Q: Which surface of the target does this antibody Fv cover?

A: It covers a patch of loops and neighbouring strands on an Ig-like V-type domain of the donkey (Equus asinus) polymeric immunoglobulin receptor.

Q: Here is the target: GGKVSISCPFTSANLPNVKSVCKQIADKHCVRVIDSAGYKEPSYEGRAKLIIQGTTQTEFFFIIDQLQVEDDGKYVCQAGDDSSGDKSNVDLHV

And the starting binder: VH: QVQLVQSGAEVKKPGASVKVSCKASGYSFTNYYIHWVRQAPGQGLEWMGYIDPEEGDTKYNEKFKGKATMTSDTSASTAYMELSSLRSDDTAVYYCARRSGRTYDLAYWGQGTTVTVSS VL: DIVMTQSPSTLSASVGDRVTITCKASQSISKKLAWYQQKPGKAPKLLISDATTLQSGVPSRFSGSGSGTEFTLTISSLQPDDFATYFCQQSYSFPWTFGQGTKLEIK

Predicted structure:
Amino acid sequence: GGKVSISCPFTSANLPNVKSVCKQIADKHCVRVIDSAGYKEPSYEGRAKLIIQGTTQTEFFFIIDQLQVEDDGKYVCQAGDDSSGDKSNVDLHV
Amino acid sequence: QVQLVQSGAEVKKPGASVKVSCKASGYSFTNYYIHWVRQAPGQGLEWMGYIDPEEGDTKYNEKFKGKATMTSDTSASTAYMELSSLRSDDTAVYYCARRSGRTYDLAYWGQGTTVTVSS
Amino acid sequence: DIVMTQSPSTLSASVGDRVTITCKASQSISKKLAWYQQKPGKAPKLLISDATTLQSGVPSRFSGSGSGTEFTLTISSLQPDDFATYFCQQSYSFPWTFGQGTKLEIK
């Protein structure tokens, strides 16, 4: 039932670009959780949020409230939705 | 079946404001942003911004900051866009739209609301 | 802002013709490009997503290609229902931007 805020850094080239977070469920399979173009995976509805602060901050935050055991795992943050986008990995232990 | 139904045409004088509504049905309203797109007479399309109806968060195309205010009412499954200090060059058709489920492309569109600003 | 430039602005063609409309982005947008069809008095209709994916219910004579900065919409055998204005739109970077449109007219 806790809350976590995950910091997702990126480079300034991706300031205007779509931000996303996916959860890795297999070695090469990452399932979209949320993005800044208006998607939120149903199991995270009401408890997941992206915070993208202004046009100059090169960090966005992924927030999960009401933590569940199923939320445990590896998350990939991305700025720029292509192969050249900035990626960062975060392990979440619940 | 996803449906976006907008309020009817408006005729306004310069300096007035107008509030356009966009009622959504056929999906969970809070799962998707509502985007607003403008089309001036005989012109192309301009993305104005979006609202996240779950959080109330907005993103505006810089061109429309101070002109447009986007809000929503989750209990009514309705998004709103208010245009303030209307001028004749605000005359346009205003659309609400929602993305598809898999891609960012705008798959669902309201029928459009014509706003006419004239003396 | 990413500028989307369509060519041609107006295209005159006959039923049965193969037509090609191009869209150029001022910087790479990967495959984050959509094509829309718009008829007078109507909302735009999504035809193609992610540069190449045909939307359900859209006739197979429509196809899209391209990646990066150059994209093409092709209608393989023009039908009377296809006379309309076509717009490309990028969804890679905010603000999302549209091309200026290509009006496809009966010759």
């Amino acid at each position: 039932g806790g809350k976590v805020s995950i910091s997702c850094p990126f480079t300034s080239a991706n300031l205007p670009n779509v931000k996303s977070v996916c959860k890795q469920i297999a070695d090469k399979h990452c399932v979209r959780v949320i993005d800044s173009a208006g998607y939120k995976e149903p199991s995270y509805e009401g408890r997941a949020k992206l915070i993208i602060q202004g046009t100059t901050q090169t960090e966005f935050f992924f927030i999960i409230d009401q933590l569940q055991v199923e939320d445990d795992g590896k998350y990939v943050c991305q700025a720029g939705d292509d192969s050249s986008g900035d990626k960062s990995n975060v392990d979440l232990h619940v | 079946q996803v449906q976006l139904v907008q309020s009817g045409a408006e005729v306004k004088k310069p300096g007035a404001s107008v509030k356009v509504s966009c009622k959504a049905s056929g999906y969970s309203f809070t799962n998707y942003y509502i985007h607003w797109v403008r089309q001036a007479p005989g012109q192309g399309l301009e993305w104005m911004g979006y609202i996240d109806p779950e959080e109330g968060d907005t993103k505006y195309n810089e061109k429309f900051k101070g002109k447009a205010t986007m809000t929503s009412d989750t209990s009514a499954s309705t998004a709103y866009m208010e245009l303030s200090s209307l001028r004749s060059d605000d005359t346009a058709v205003y659309y609400c739209a929602r993305r598809s489920g898999r891609t960012y492309d705008l798959a669902y569109w309201g029928q459009g609301t014509t706003v006419t600003v004239s003396s | 802002d990413i500028v989307m430039t369509q060519s041609p602005s107006t295209l005159s063609a006959s039923v049965g013709d193969r037509v090609t409309i191009t869209c150029k982005a001022s910087q790479s947008i990967s495959k984050k490009l959509a094509w829309y069809q718009q008829k007078p008095g109507k909302a735009p209709k999504l035809l193609i997503s992610d540069a190449t994916t045909l939307q359900s219910g859209v006739p197979s004579r429509f196809s899209g290609s391209g990646s990066g900065t150059e994209f093409t919409l092709t209608i393989s055998s023009l039908q009377p229902d296809d006379f309309a204005t076509y717009f490309c739109q990028q969804s890679y970077s905010f603000p999302w931007t549209f091309g200026q449109g290509t009006k496809l007219e009966i010759k």

How should I read the results?

A: Every structure and outcome comes from a model's prediction of the interface, with no experimental confirmation. Binder residues are marked HC (heavy chain) or LC (light chain); unmarked residues are the target's. Numbering is sequential along each chain. Each variant is built on and compared with the baseline, the best design so far, and only improvements carry forward.

Q: HC Y104, in CDR-H3, rests against V18, A37 and D81 and hydrogen-bonds to R32 and D81. What would you expect from HC Y104F?

A: Expect much weaker binding, likely. The model finds no reliable placement for the binder. Phenylalanine lacks only the hydroxyl, so that group probably matters among these charged neighbours.

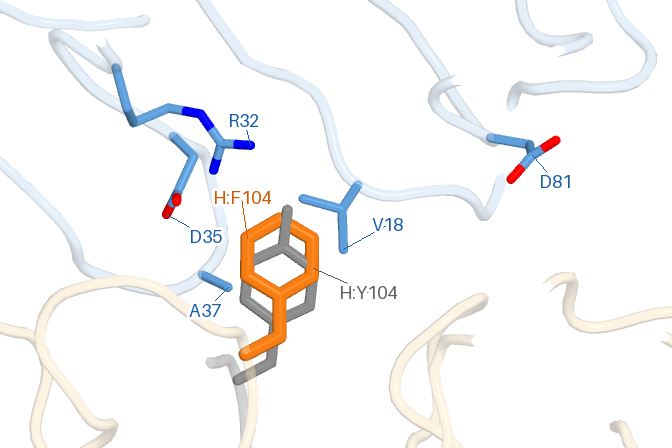
HC Y104F beside V18, R32 and D81, with the old side chain gray, the new one orange and target residues blue. Throughout, dashed lines are the polar contacts of just the one model drawn; the discussion ignores those that don't recur across predictions.

Q: HC E55 forms a salt bridge with K49, while HC R99 pairs with D35 and contacts G38 and Y39. Tell me whether HC E55D with HC R99N affects binding.

A: It seems to: predicted binding improves, and this becomes the baseline. HC D55 keeps the K49 bridge, HC D52 joins it, and HC N99 hydrogen-bonds to the A37 backbone. HC R102 gains a backbone hydrogen bond with R32. HC Y104 now touches D35 but loses its bond to R32, as HC Y50 does with S36. Shorter side chains may let the loops settle differently, though neither replacement can be credited alone.

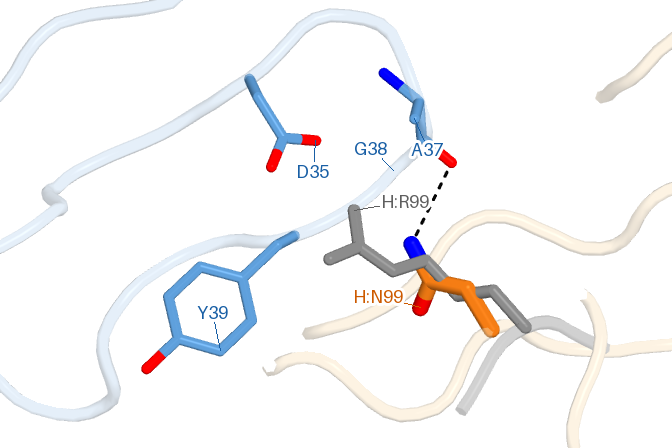
HC R99N beside D35, A37, G38 and Y39.

Q: HC N31 bonds to the K40 backbone and touches E45, HC E54 pairs with K40 and bonds to the G46 backbone, and HC N99 bonds to A37. Do HC N31W, HC E54S and HC N99F leave affinity intact?

A: No, predicted affinity drops sharply. No convincing complex emerges, perhaps because a salt bridge is removed while bulky rings replace small polar groups.

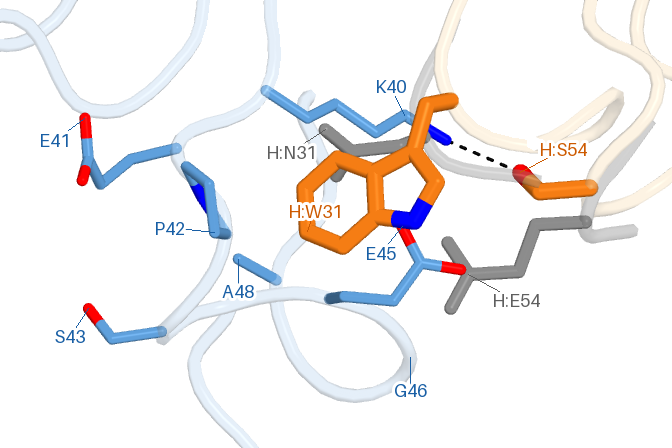
HC N31W and HC E54S near K40, E45 and G46.

Q: HC D55 pairs with K49. LC F94 shares a backbone hydrogen bond with P16 and lies against V18 and S36. Should HC D55E with LC F94Y be avoided?

A: Yes, predicted binding drops. The binder sits differently, with LC Y94 hydrogen-bonding to D27 and HC E55 lacking a consistent partner. The added hydroxyl may favor another placement, but either replacement could be responsible.

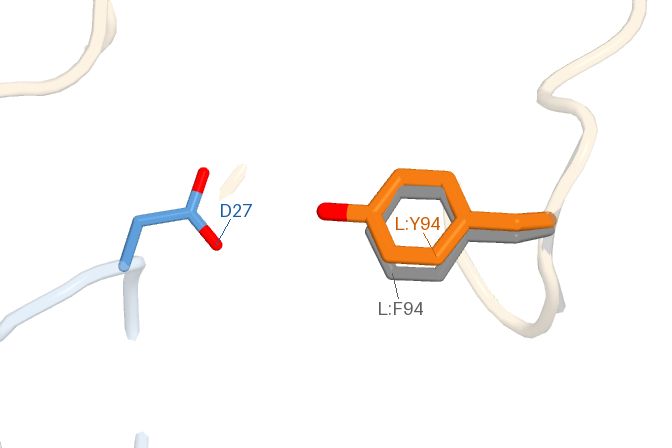
LC F94Y near D27, with the old binder laid onto the new pose.

Q: HC N31 contacts K40 and E45, HC R102 has its backbone bond with R32, and HC Y104 touches V18, D35 and A37. What would you expect from HC N31H, HC R102E and HC Y104W?

A: Expect far weaker binding. The placement is uncertain; tryptophan may be too large, or the new acid may repel D35.

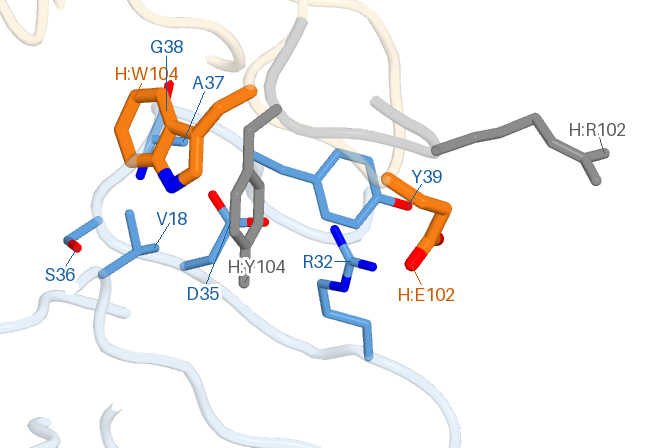
HC Y104W and HC R102E near V18, R32, D35 and Y39, overlaid on the earlier design's pose.

Q: HC Y33 lies along S36, A37 and G38, sharing a backbone hydrogen bond with G38. Tell me whether HC Y33H affects binding.

A: It seems to: predicted binding weakens greatly, leaving no dependable arrangement. These small target residues expose their backbone, which tyrosine's broad ring probably covers better than histidine's.

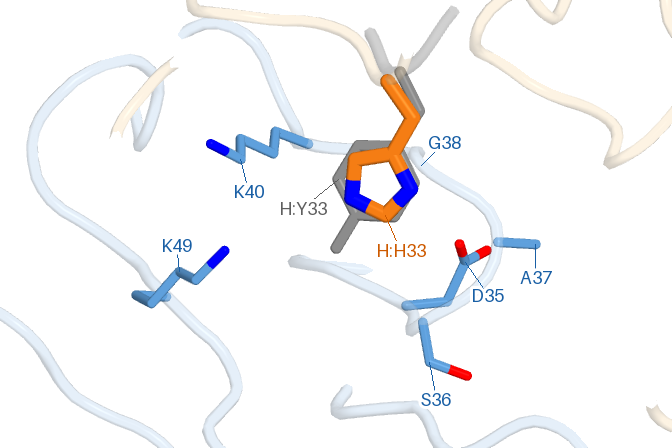
HC Y33H beside S36, A37 and G38.

Q: HC H35 hydrogen-bonds to the A37 backbone, and HC N31 to that of K40. Do HC N31E and HC H35I leave affinity intact?

A: No, computed affinity falls steeply, and the complex is poorly defined. Isoleucine's side chain cannot hydrogen-bond, and glutamate may repel E45; either could contribute.

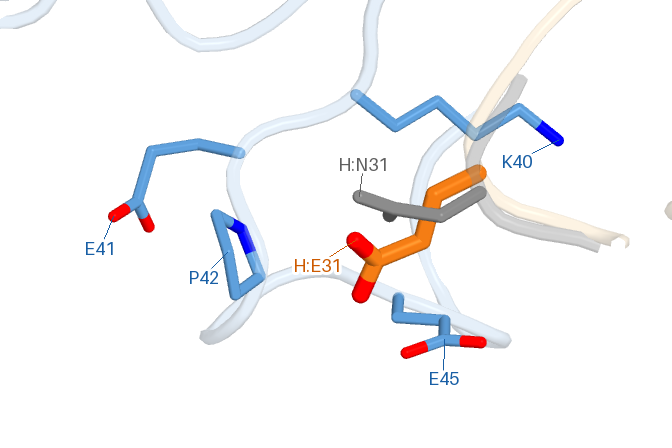
HC N31E near K40, E41 and E45, overlaid on the earlier design's pose.

Q: HC Y50 only grazes S36, while HC D55 pairs with K49. Should HC Y50F with HC D55S be avoided?

A: Yes, modelled binding drops heavily, with no trustworthy docking. Losing a charge beside K49 is a plausible cause, although the missing tyrosine hydroxyl may also count.

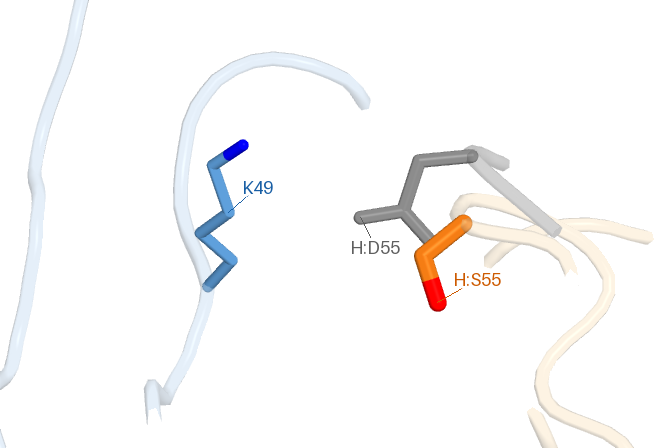
HC D55S beside K49.

Q: HC E54 engages K40 and G46, and LC S91 just brushes V18. What would you expect from HC E54Q with LC S91F?

A: Expect a large loss of binding. The model cannot settle on a position. Glutamine gives up the K40 salt bridge, and phenylalanine may crowd a serine-sized space.

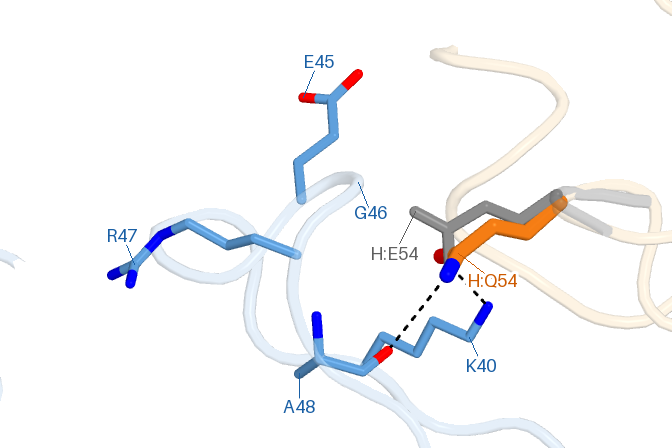
HC E54Q near K40, E45 and G46.

Q: HC Y32 leans on Y39, HC H35 bonds to A37, and LC S30 bonds to D81. Tell me whether HC Y32F, HC H35Q and LC S30R affect binding.

A: They seem to: predicted binding is much weaker. No clear interface remains to explain why. Arginine might seem suited to D81, but any benefit is not visible in this combination.

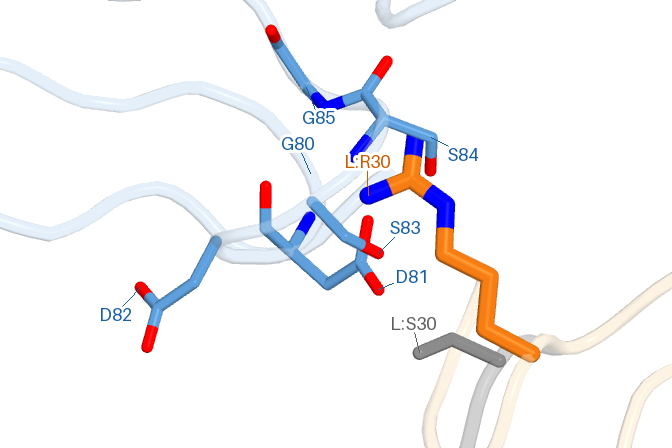
LC S30R near G80, D81 and D82, overlaid on the earlier design's pose.

Q: HC Y104 sits against V18, D35 and A37. Does HC Y104R leave affinity intact?

A: No, predicted affinity plunges, and the binder has no assured position. Arginine could pair with D35, but probably covers nonpolar V18 and A37 less well than tyrosine.

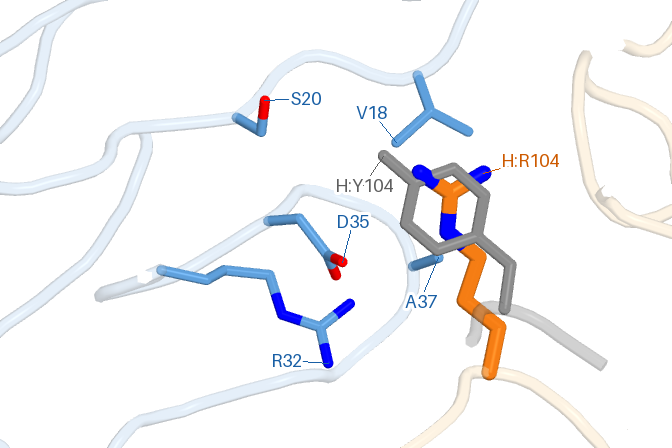
HC Y104R among V18, R32, D35 and A37.

Q: HC H35 bonds to the A37 backbone. Should HC H35V, on its own, be avoided?

A: Yes, predicted binding drops greatly, without a credible complex. Valine is shorter and nonpolar, which suggests that histidine's reach and hydrogen bond matter.

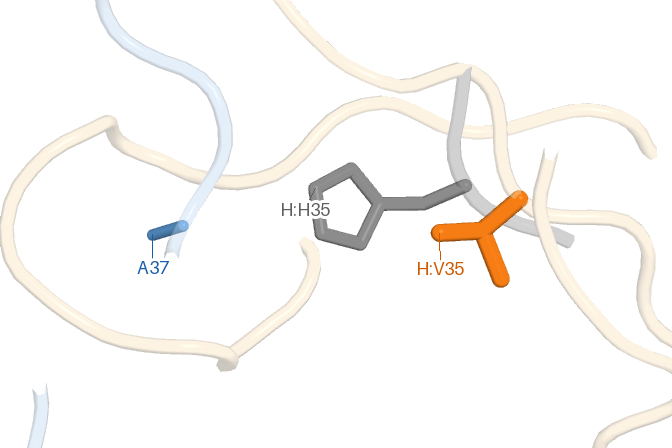
HC H35V beside A37.

Q: HC D55 pairs with K49, and HC R102 bonds with R32. What would you expect from HC D55E with HC R102Q?

A: Expect much weaker binding, probably. The contacts are too uncertain to interpret. Both variants restoring HC E55 fare worse, hinting that the shorter acid fits better, though neither isolates it.

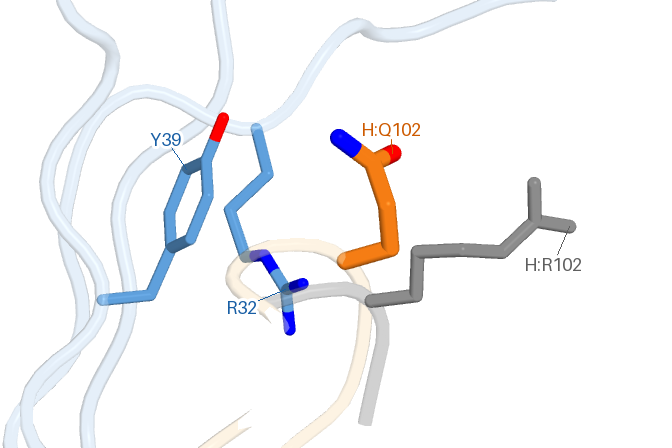
HC R102Q near R32 and Y39.

Q: HC R102 has its R32 bond, and LC S91 skims V18. LC Y92 touches N17, G80 and D81 and shares a backbone bond with V18. Tell me whether HC R102P, LC S91T and LC Y92N affect binding.

A: They seem to: predicted binding improves, and all three enter the baseline. HC P102 keeps the R32 bond and adds contact with Y39, LC T91 still skims V18, and LC N92 retains only the backbone bond. HC T30 gains a hydrogen bond with K40, and HC N99 with G38. Lost are the HC Y32 contact with Y39 and the bonds from HC Y33 to G38 and LC S30 to D81. Backbone bonds can survive side-chain changes, and proline may stiffen CDR-H3, but the credit belongs to the set.

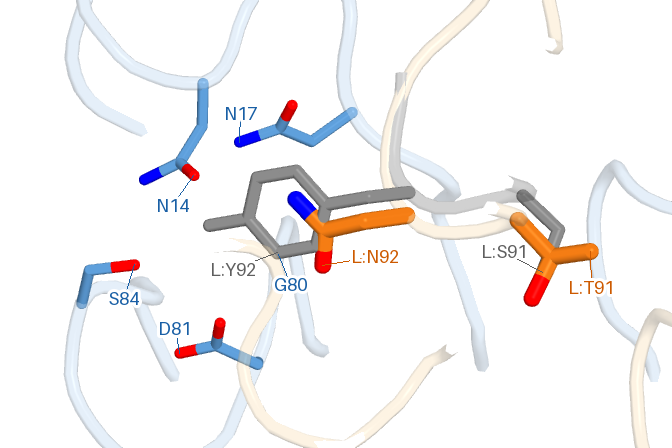
LC Y92N and LC S91T near N17, G80 and D81.

Q: HC N99 now touches G38 and bonds to its backbone. Does HC N99K leave affinity intact?

A: Predicted affinity actually increases, making this the baseline. HC K99 forms a salt bridge with D35 and stretches along A37, G38 and Y39. HC Y32 regains Y39, and HC Y33 its G38 bond. HC N31 recovers its backbone-to-backbone bond with K40, while its other K40 contacts and the HC T30 bond disappear. The charge pairing and packing apparently outweigh repulsion from nearby R32.

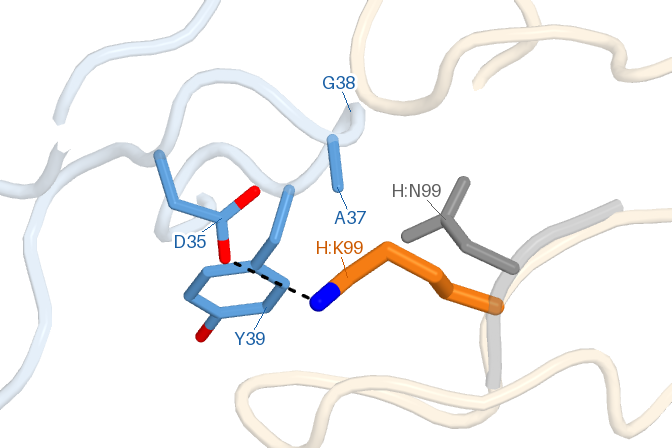
HC N99K beside D35, A37, G38 and Y39.

Q: Which design is best overall?

A: The one carrying HC E55D, HC R99K, HC R102P, LC S91T and LC Y92N. It is predicted to bind far better than the start, with a confidently modelled interface: VH: QVQLVQSGAEVKKPGASVKVSCKASGYSFTNYYIHWVRQAPGQGLEWMGYIDPEDGDTKYNEKFKGKATMTSDTSASTAYMELSSLRSDDTAVYYCARKSGPTYDLAYWGQGTTVTVSS VL: DIVMTQSPSTLSASVGDRVTITCKASQSISKKLAWYQQKPGKAPKLLISDATTLQSGVPSRFSGSGSGTEFTLTISSLQPDDFATYFCQQTNSFPWTFGQGTKLEIK

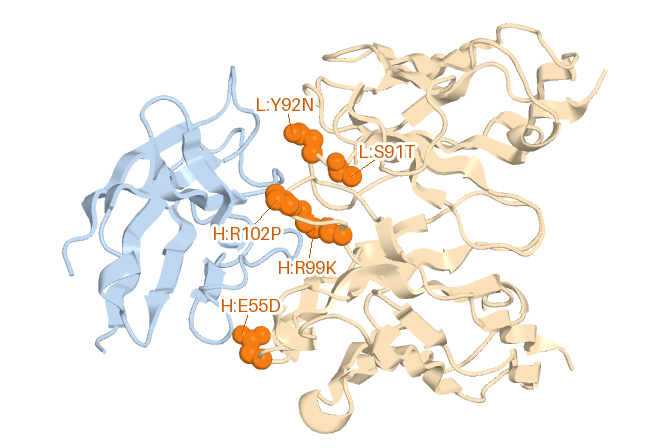
The final complex, with the target pale blue, the binder pale orange and side chains that differ from the start as orange spheres.

Q: What does this target want from a binder?

A: The predictions favor close coverage of D35 through Y39: tyrosines at HC 33 and HC 104, histidine at HC 35 for the A37 backbone, and lysine at HC 99 for D35. Single replacements support each choice.

With less direct evidence, they favor acids facing the target's lysines, HC E54 at K40 and HC D52, HC D55 and HC D57 around K49. Backbone bonds hold the edges, linking HC N31 with K40, HC P102 with R32, LC N92 with V18 and LC F94 with P16.

They argue against replacing HC Y33, HC H35 or HC Y104, where even similar rings fail to substitute for the tyrosines. Neutralizing the CDR-H2 acids or putting bulky rings at small polar positions also looks unfavorable, although those replacements appear only in combinations.